# Fitting a two-helix binding face to RsfS

The starting design is an 86-residue minibinder that lays two helices against the bacterial ribosomal silencing factor RsfS. All structures and binding outcomes here are computed predictions, not experimental measurements.

Target sequence: MFAQRIVELVEDKQASDIVMLDLRELNAFADYFVLCSGESDRQLKAILAAVEEGVEQEFKRHARAEGTSDTGWVLLDYDDVVVHIFSVALRDYYRLERLWSKATPVVVVQ

Starting binder sequence: GEKKELLEVTIKIPADPTEDDIADAALEAFKILRKKRLKEYKKLRIIAEYDDGEELIVELPLGGNVRLEAHLASTELQQAIWKRKQ

Folding the sequences together gives this model.
């Protein structure tokens, strides 16, 4: 499954607080969110590159990106899946799981 | 046509909201905004009307990623309400 493969790609770069949310029951604009965090700007860039390159290589898909790793929040929009790559600080600040608290977490990697 | 200056939307929220109330308000804002033609506007104003008569106003520029704008706006609203609660 596409979203699950993205979880593995971010996990391989040792991203923290990895969560996949199933949004299909909430009439949202995407089927899944994948959330993850990085400890440094360098790690954020590594996670971002791993997802973009891995997805392109394996699925021939490209995201529309929003934000940059320098800001601490990058979104990769693949239409049916949106990947959120956060600094730890902005993960805590925005608390996206609370906005989507009625979504079912289907993958949690500590 | 030419872009209009301001889109204004209002949502209601209980006074002294719980975390679920805050999430519900933000999700309501998301559902309203996804039905709007956000690309026709330069700025968004979300007015949160509390049951006690207080108001919280969140303003955001528009013109970024059209597909994500409602999500990003609802995220900012949730954070603004949460921050006020603290």
């Amino acid at each position: 499954m596409f979203a699950q493969r993205i979880v593995e790609l971010v996990e391989d770069k040792q991203a923290s607080d990895i969560v996949m949310l199933d949004l299909r029951e909430l009439n949202a604009f995407a089927d899944y969110f994948v959330l993850c965090s990085g400890e440094s700007d360098r790690q954020l860039k590594a996670i971002l590159a791993a997802v973009e390159e891995g997805v392109e290589q394996e699925f021939k898909r490209h995201a529309r990106a929003e934000g940059t790793s320098d800001t601490g929040w990058v979104l990769l929009d693949y239409d049916d899946v949106v990947v959120h790559i956060f600094s730890v600080a902005l993960r805590d600040y925005y608390r996206l799981e609370r906005l989507w608290s009625k979504a079912t977490p289907v993958v949690v990697v500590q | 046509g030419e872009k209009k200056e301001l889109l204004e939307v209002t949502i209601k929220i209980p006074a002294d909201p719980t975390e679920d109330d805050i999430a519900d308000a933000a999700l309501e804002a998301f559902k309203i905004l996804r039905k709007k033609r956000l690309k026709e506007y330069k700025k968004l104003r979300i007015i949160a009307e509390y049951d006690d008569g207080e108001e919280l106003i969140v303003e955001l520029p528009l013109g970024g990623n059209v597909r994500l704008e409602a999500h990003l706006a609802s995220t900012e609203l949730q954070q603004a309400i949460w921050k006020r609660k603290q």

On binder helix 1, Leu27 and Phe30 rest against target Trp100, while Glu19 and Asp24 pair with basic target side chains. Binder helix 2 runs from Arg67, which pairs with target Asp77 and Asp79, through Leu68 and His71 on a largely hydrophobic surface, to Gln78 beside target Arg98 and Leu99.

Each variant is built on, and compared with, the best design so far, called the working design. Substitutions always refer to the binder.

## Around target Leu99

Does A26D improve predicted binding, or is it a liability?

Result: It's a predicted liability, and Ala26 stays. This helix 1 alanine only grazes target Leu99, yet with aspartate the binder cannot be placed reliably. A likely reason is the cost of stripping water from a carboxylate beside a hydrocarbon side chain.

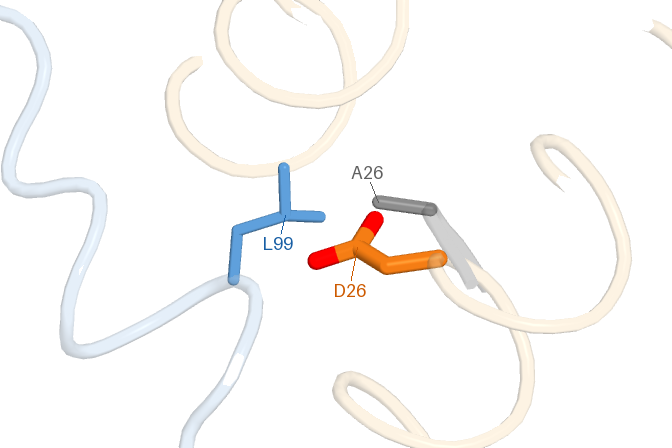
A26D beside target Leu99, with the old side chain in gray, the new one in orange and the target in blue. These views use one predicted model apiece and draw its polar contacts as dashes; only those that persist from model to model count as bonds in the text.

Is Q78F expected to be affinity-enhancing or affinity-reducing?

Result: It is expected to be strongly enhancing, and it enters the working design. On helix 2, Gln78 hydrogen-bonds to the backbone of target Tyr94, Arg95 and Leu99. Phenylalanine gives up those bonds and lies against target Arg95, Arg98 and Leu99, while binder Ala23 also comes to rest on that leucine. The leucine and the arginines' carbon stems probably offer a surface better suited to a broad ring than to an amide.

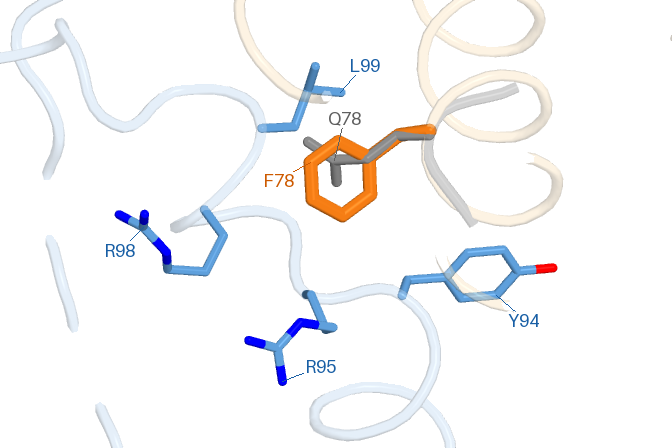
Q78F with target Tyr94, Arg95, Arg98 and Leu99.

## The hydrophobic centre and its charged rim

Should R34F+H71M be considered a gain-of-binding variant?

Result: No, predicted binding falls sharply, and the pair is dropped. Position 34 on helix 1 touches target Phe29 with either side chain. On helix 2, Met71 keeps most of histidine's neighbours but trades target Phe29 for Trp73. Elsewhere, binder Glu19 loses its salt bridge to target Arg95, and binder Arg67 loses a hydrogen bond to the target backbone. A flexible chain may fill this aromatic site less well than a ring, though neither substitution is tested alone.

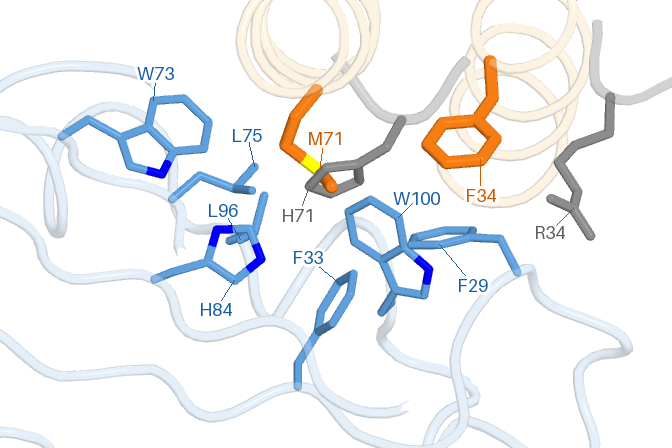
R34F+H71M with target Phe29, Phe33, Trp73, His84 and Trp100.

Does D20R+L68V improve predicted binding, or is it a liability?

Result: Neither; it's predicted to be about neutral, and the working design stands. Replacing Asp20 on helix 1 removes a salt bridge to target Arg98. Binder Val68 no longer reaches target Glu66 but still meets Phe29, Leu75 and Asp77. Unless the two effects cancel, that bridge is dispensable and a smaller hydrophobe suffices at 68.

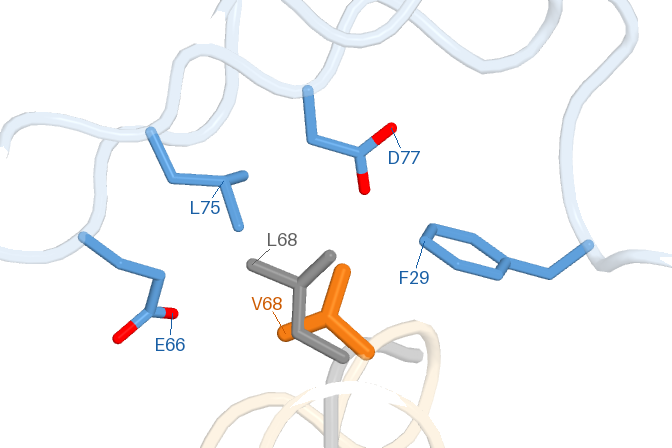
L68V with target Phe29, Glu66, Leu75 and Asp77.

Is D24Q+F78M expected to enhance affinity or reduce it?

Result: It is expected to reduce affinity greatly, so neither substitution is kept. Neutral Gln24 on helix 1 forfeits the salt bridge to target Lys102. Binder Met78 touches only target Leu99, whereas the ring also covers Arg95 and Arg98, and binder Ala23 loses its contact with the leucine. Either the missing charge pair or the reduced packing could account for the decline.

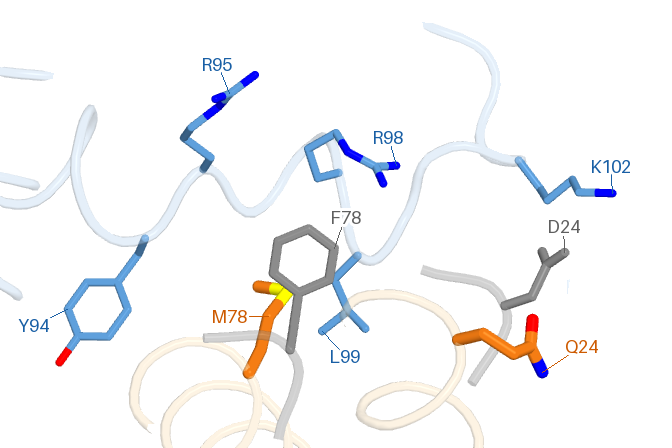
D24Q+F78M with target Arg95, Arg98, Leu99 and Lys102.

Should D20Y+L68D count as a gain-of-binding variant?

Result: No, it is predicted to bind far worse and is set aside. In the working design, Asp20 pairs with target Arg98, and binder Leu68 sits among target Phe29, Glu66, Leu75 and Asp77. The variant has no dependable modelled arrangement, so its contacts are unknown. Asp68 is the likelier cause, since it would put a negative charge between hydrophobic groups and close to two acids.

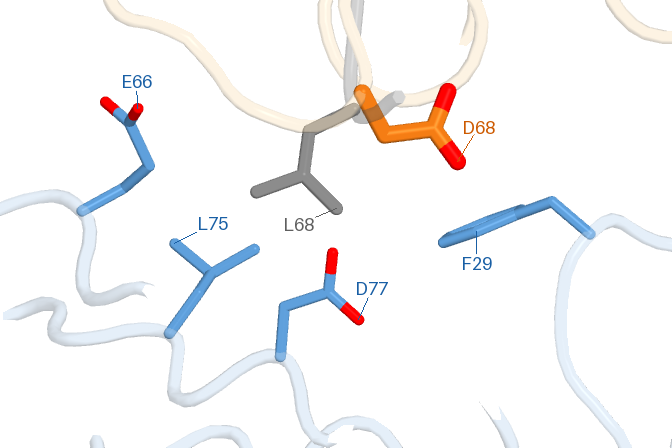
L68D laid onto the earlier design's pose, with target Phe29, Glu66, Leu75 and Asp77.

## Near target Asp77 and Phe29

Does R67K+S74F improve predicted binding, or is it a liability?

Result: It's a severe predicted liability and is not carried forward. On helix 2, Arg67 forms salt bridges with target Asp77 and Asp79 and hydrogen-bonds to the backbone of target Phe29 and Asp79. Of these partners lysine keeps only Asp77, though it adds a backbone bond to target Glu66. Binder Phe74 presses on target Leu99, which serine hardly reaches. Losing arginine's branched hydrogen-bonding group may be the problem, but so may the added bulk at 74.

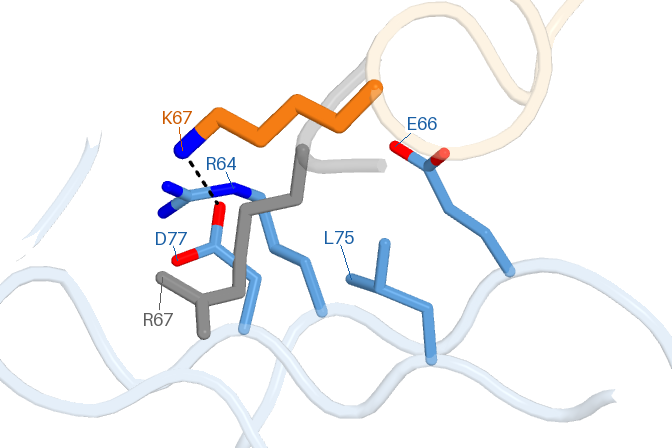
R67K with target Arg64, Glu66, Leu75 and Asp77, the old binder laid onto the new pose.

Is R67E+E76R expected to be affinity-enhancing or affinity-reducing?

Result: It is expected to be strongly reducing, and the working design is unchanged. Both helix 2 charges are reversed, and no trustworthy complex emerges. Binder Glu67 would presumably repel target Asp77 and Asp79, which arginine attracts, while Arg76 replaces a glutamate that hydrogen-bonds to target Tyr94. The two effects cannot be separated.

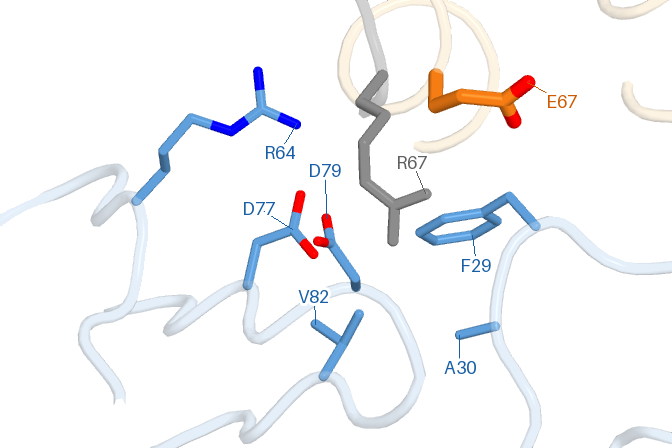
R67E laid onto the earlier design's pose, with target Phe29, Arg64, Asp77 and Asp79.

Should F30W+R34L be considered a gain-of-binding variant?

Result: No, it loses predicted binding and is dropped. On helix 1, Trp30 meets the same target residues as phenylalanine, Ala28, Phe29 and Trp100, so its larger ring finds no new partner. Binder Leu34 lacks arginine's contact with target Phe29, and binder Leu68 also parts from that ring. Together the substitutions may disturb the fit around this target loop.

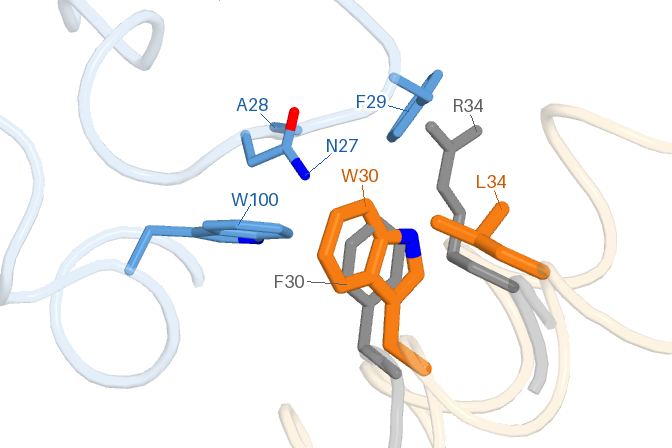
F30W+R34L with target Asn27, Ala28, Phe29 and Trp100.

Does L68Q improve predicted binding, or is it a liability?

Result: It's a predicted liability, so Leu68 stays. Glutamine still touches target Phe29, Leu75 and Asp77 and even hydrogen-bonds to the aspartate, but it loses contact with target Glu66. Farther along, binder Glu76 loses its bond to target Tyr94. The new hydrogen bond apparently fails to repay the burial of a polar group, a reading that also fits the valine and aspartate variants.

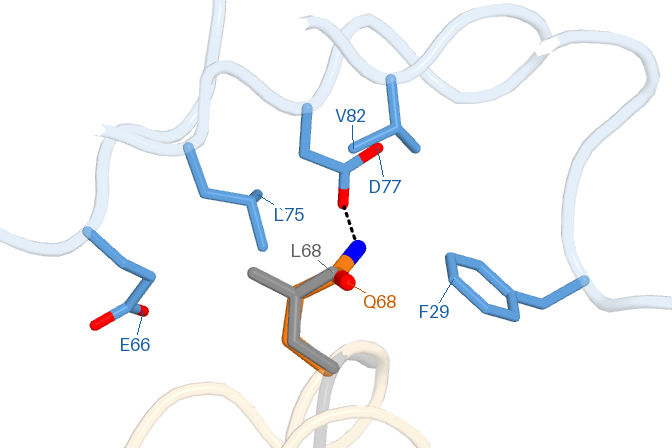
L68Q with target Phe29, Glu66, Leu75 and Asp77.

## Along the target's Tyr93 to Trp100 stretch

Is D20Q+E76D expected to enhance affinity or reduce it?

Result: It is expected to reduce affinity and is not kept. Binder Gln20 exchanges the salt bridge with target Arg98 for a hydrogen bond to target Ser101. Binder Asp76, one carbon shorter than glutamate, loses the hydrogen bond to target Tyr94. Because the D20R+L68V variant tolerates losing the same bridge, the shorter reach at 76 is the more plausible cause.

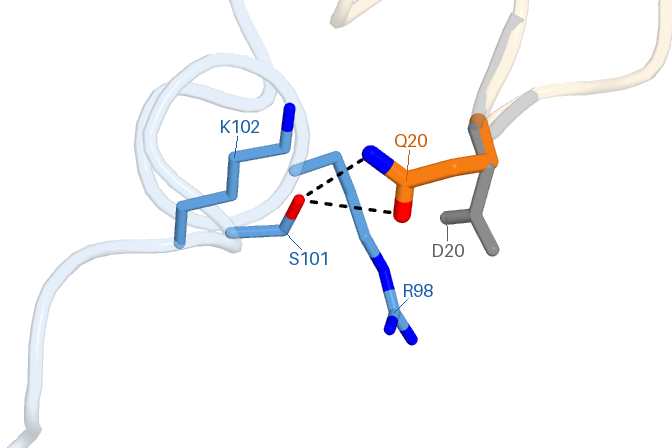
D20Q with target Arg98, Ser101 and Lys102.

Should L27I+T75A count as a gain-of-binding variant?

Result: Yes, it gains predicted binding and becomes the working design. Ile27 on helix 1 preserves leucine's contacts with target Leu99 and Trp100. Ala75 on helix 2 keeps target Tyr94 but gives up Trp73 and Leu96. Elsewhere, binder Val66 and Arg67 gain backbone hydrogen bonds with target Glu66, and binder Lys31 bonds to the backbone of target Leu26, although binder Glu19 loses its bridge to target Arg95. The pair may let the helices settle differently, with the benefit appearing away from either substitution.

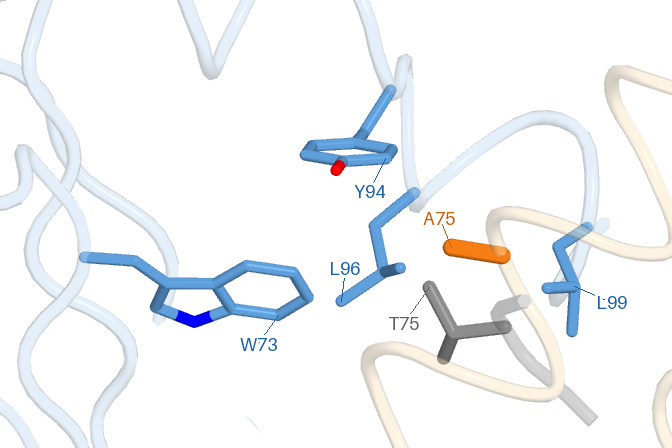
T75A with target Trp73, Tyr94, Leu96 and Leu99.

Does F78M+K83G improve predicted binding, or is it a liability?

Result: It's a major predicted liability and is discarded. Binder Met78 still touches target Arg98 and Leu99, but binder Ala23 and Ala26 come off that leucine. Gly83 removes lysine's hydrogen bond to target Tyr93 and may loosen helix 2. Both variants carrying Met78 fare far worse, which suggests that the ring matters, although each includes a second substitution.

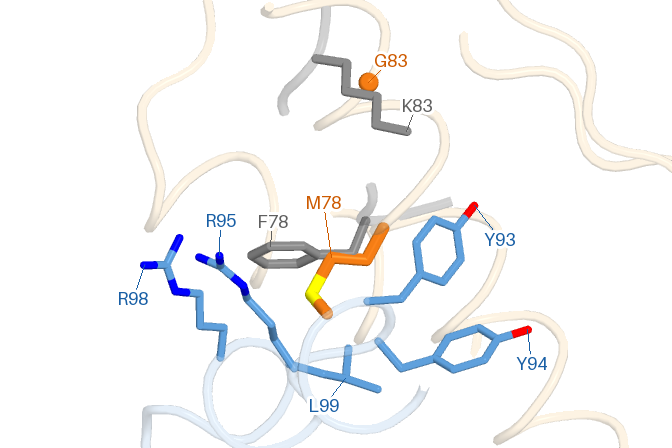
F78M+K83G with target Tyr93, Arg98 and Leu99.

## Beside target Trp73 and the Phe29 loop

Is K31S+H71Q expected to be affinity-enhancing or affinity-reducing?

Result: It is expected to be reducing, so Lys31 and His71 stay. The short Ser31 on helix 1 loses the bond to the backbone of target Leu26. Binder His71 nestles among target Phe33, Trp73, Leu75 and His84; glutamine keeps Trp73 but otherwise meets target Leu96 and Trp100, hydrogen-bonding to the latter. As with methionine, the missing ring may matter, but the loss at 31 could also contribute.

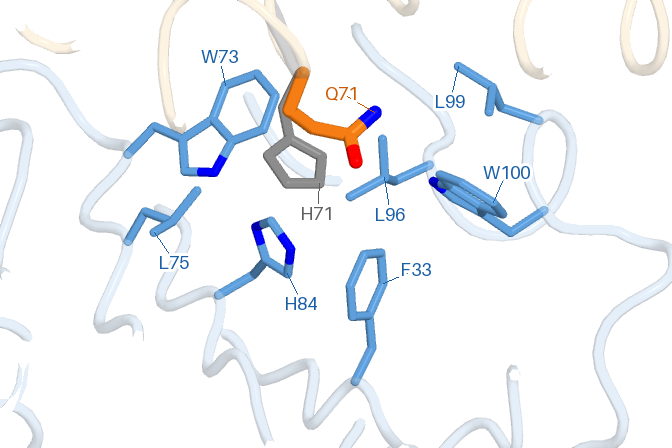
H71Q with target Phe33, Trp73, Leu75, His84, Leu96 and Trp100.

Should L72I+Q79N be considered a gain-of-binding variant?

Result: Yes, predicted binding improves, and both helix 2 substitutions join the working design. Ile72 keeps target Trp73 and releases Tyr94. Binder Asn79 retains only glutamine's hydrogen bond to the backbone of target Tyr93. Binder Glu76 now lies against and hydrogen-bonds to that tyrosine, while binder Lys83 loses its bond to it. The shorter amide may make room for the glutamate, but the contacts do not fully explain the gain.

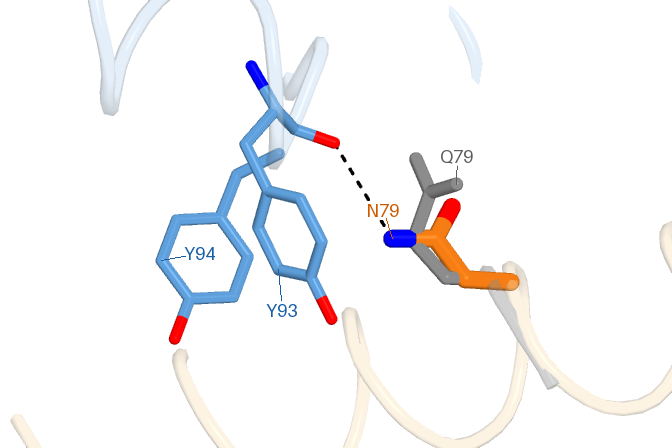
Q79N with target Tyr93 and Tyr94.

Does K35R improve predicted binding, or is it a liability?

Result: Neither; the prediction is roughly neutral, and Lys35 stays. This helix 1 lysine leans on target Phe29, whereas arginine only brushes it. The charge is conserved, and the contact seems to contribute little.

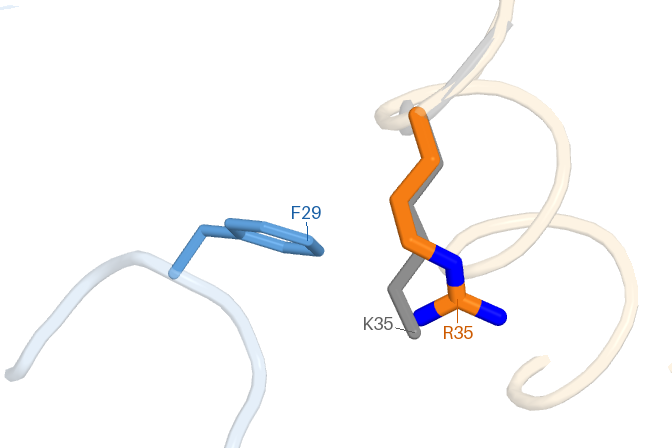
K35R beside target Phe29.

## The whole interface

The best design overall carries L27I+L72I+T75A+Q78F+Q79N. It is predicted to bind far better than the start, with a confidently modelled interface.

Final binder sequence: GEKKELLEVTIKIPADPTEDDIADAAIEAFKILRKKRLKEYKKLRIIAEYDDGEELIVELPLGGNVRLEAHIASAELFNAIWKRKQ

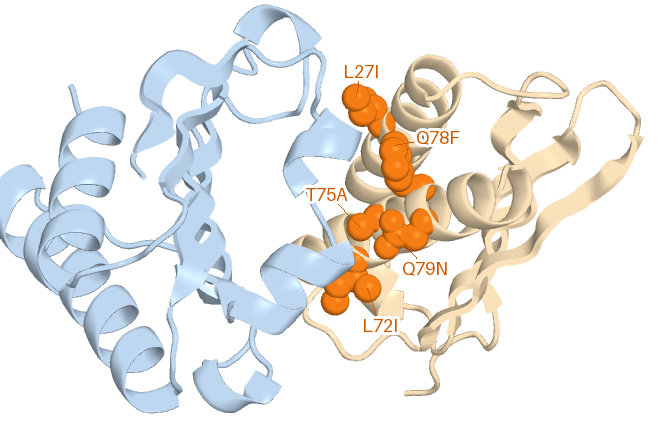
The final complex, with the target in pale blue, the binder in pale orange and side chains that differ from the start as orange spheres.

What, then, does RsfS want from a binder? The predictions favor an interface carried mainly by helix 2. The clearest preference is for phenylalanine at binder position 78, over target Arg98 and Leu99. Position 68 favors a hydrophobe, with leucine retained and valine apparently tolerated.

Paired substitutions suggest, less directly, arginine at 67 facing the acids around target Asp77, histidine at 71 in the aromatic site, and glutamate at 76, long enough to reach target Tyr93 and Tyr94. Binder Ile27 with Ala75, and Ile72 with Asn79, are favored as pairs. Helix 1 lends support through small residues at 23 and 26 against target Leu99, Phe30 against target Trp100, Asp24 opposite target Lys102, and Lys31 reaching the target backbone. Positions 20 and 35 appear more permissive.

The predictions argue against an acid at binder position 26, 67 or 68, a polar amide at 68, and flexible replacements for the rings at 71 and 78. On this target's hydrophobic patches, they favor a well-fitting nonpolar side chain even over one that offers more hydrogen bonds.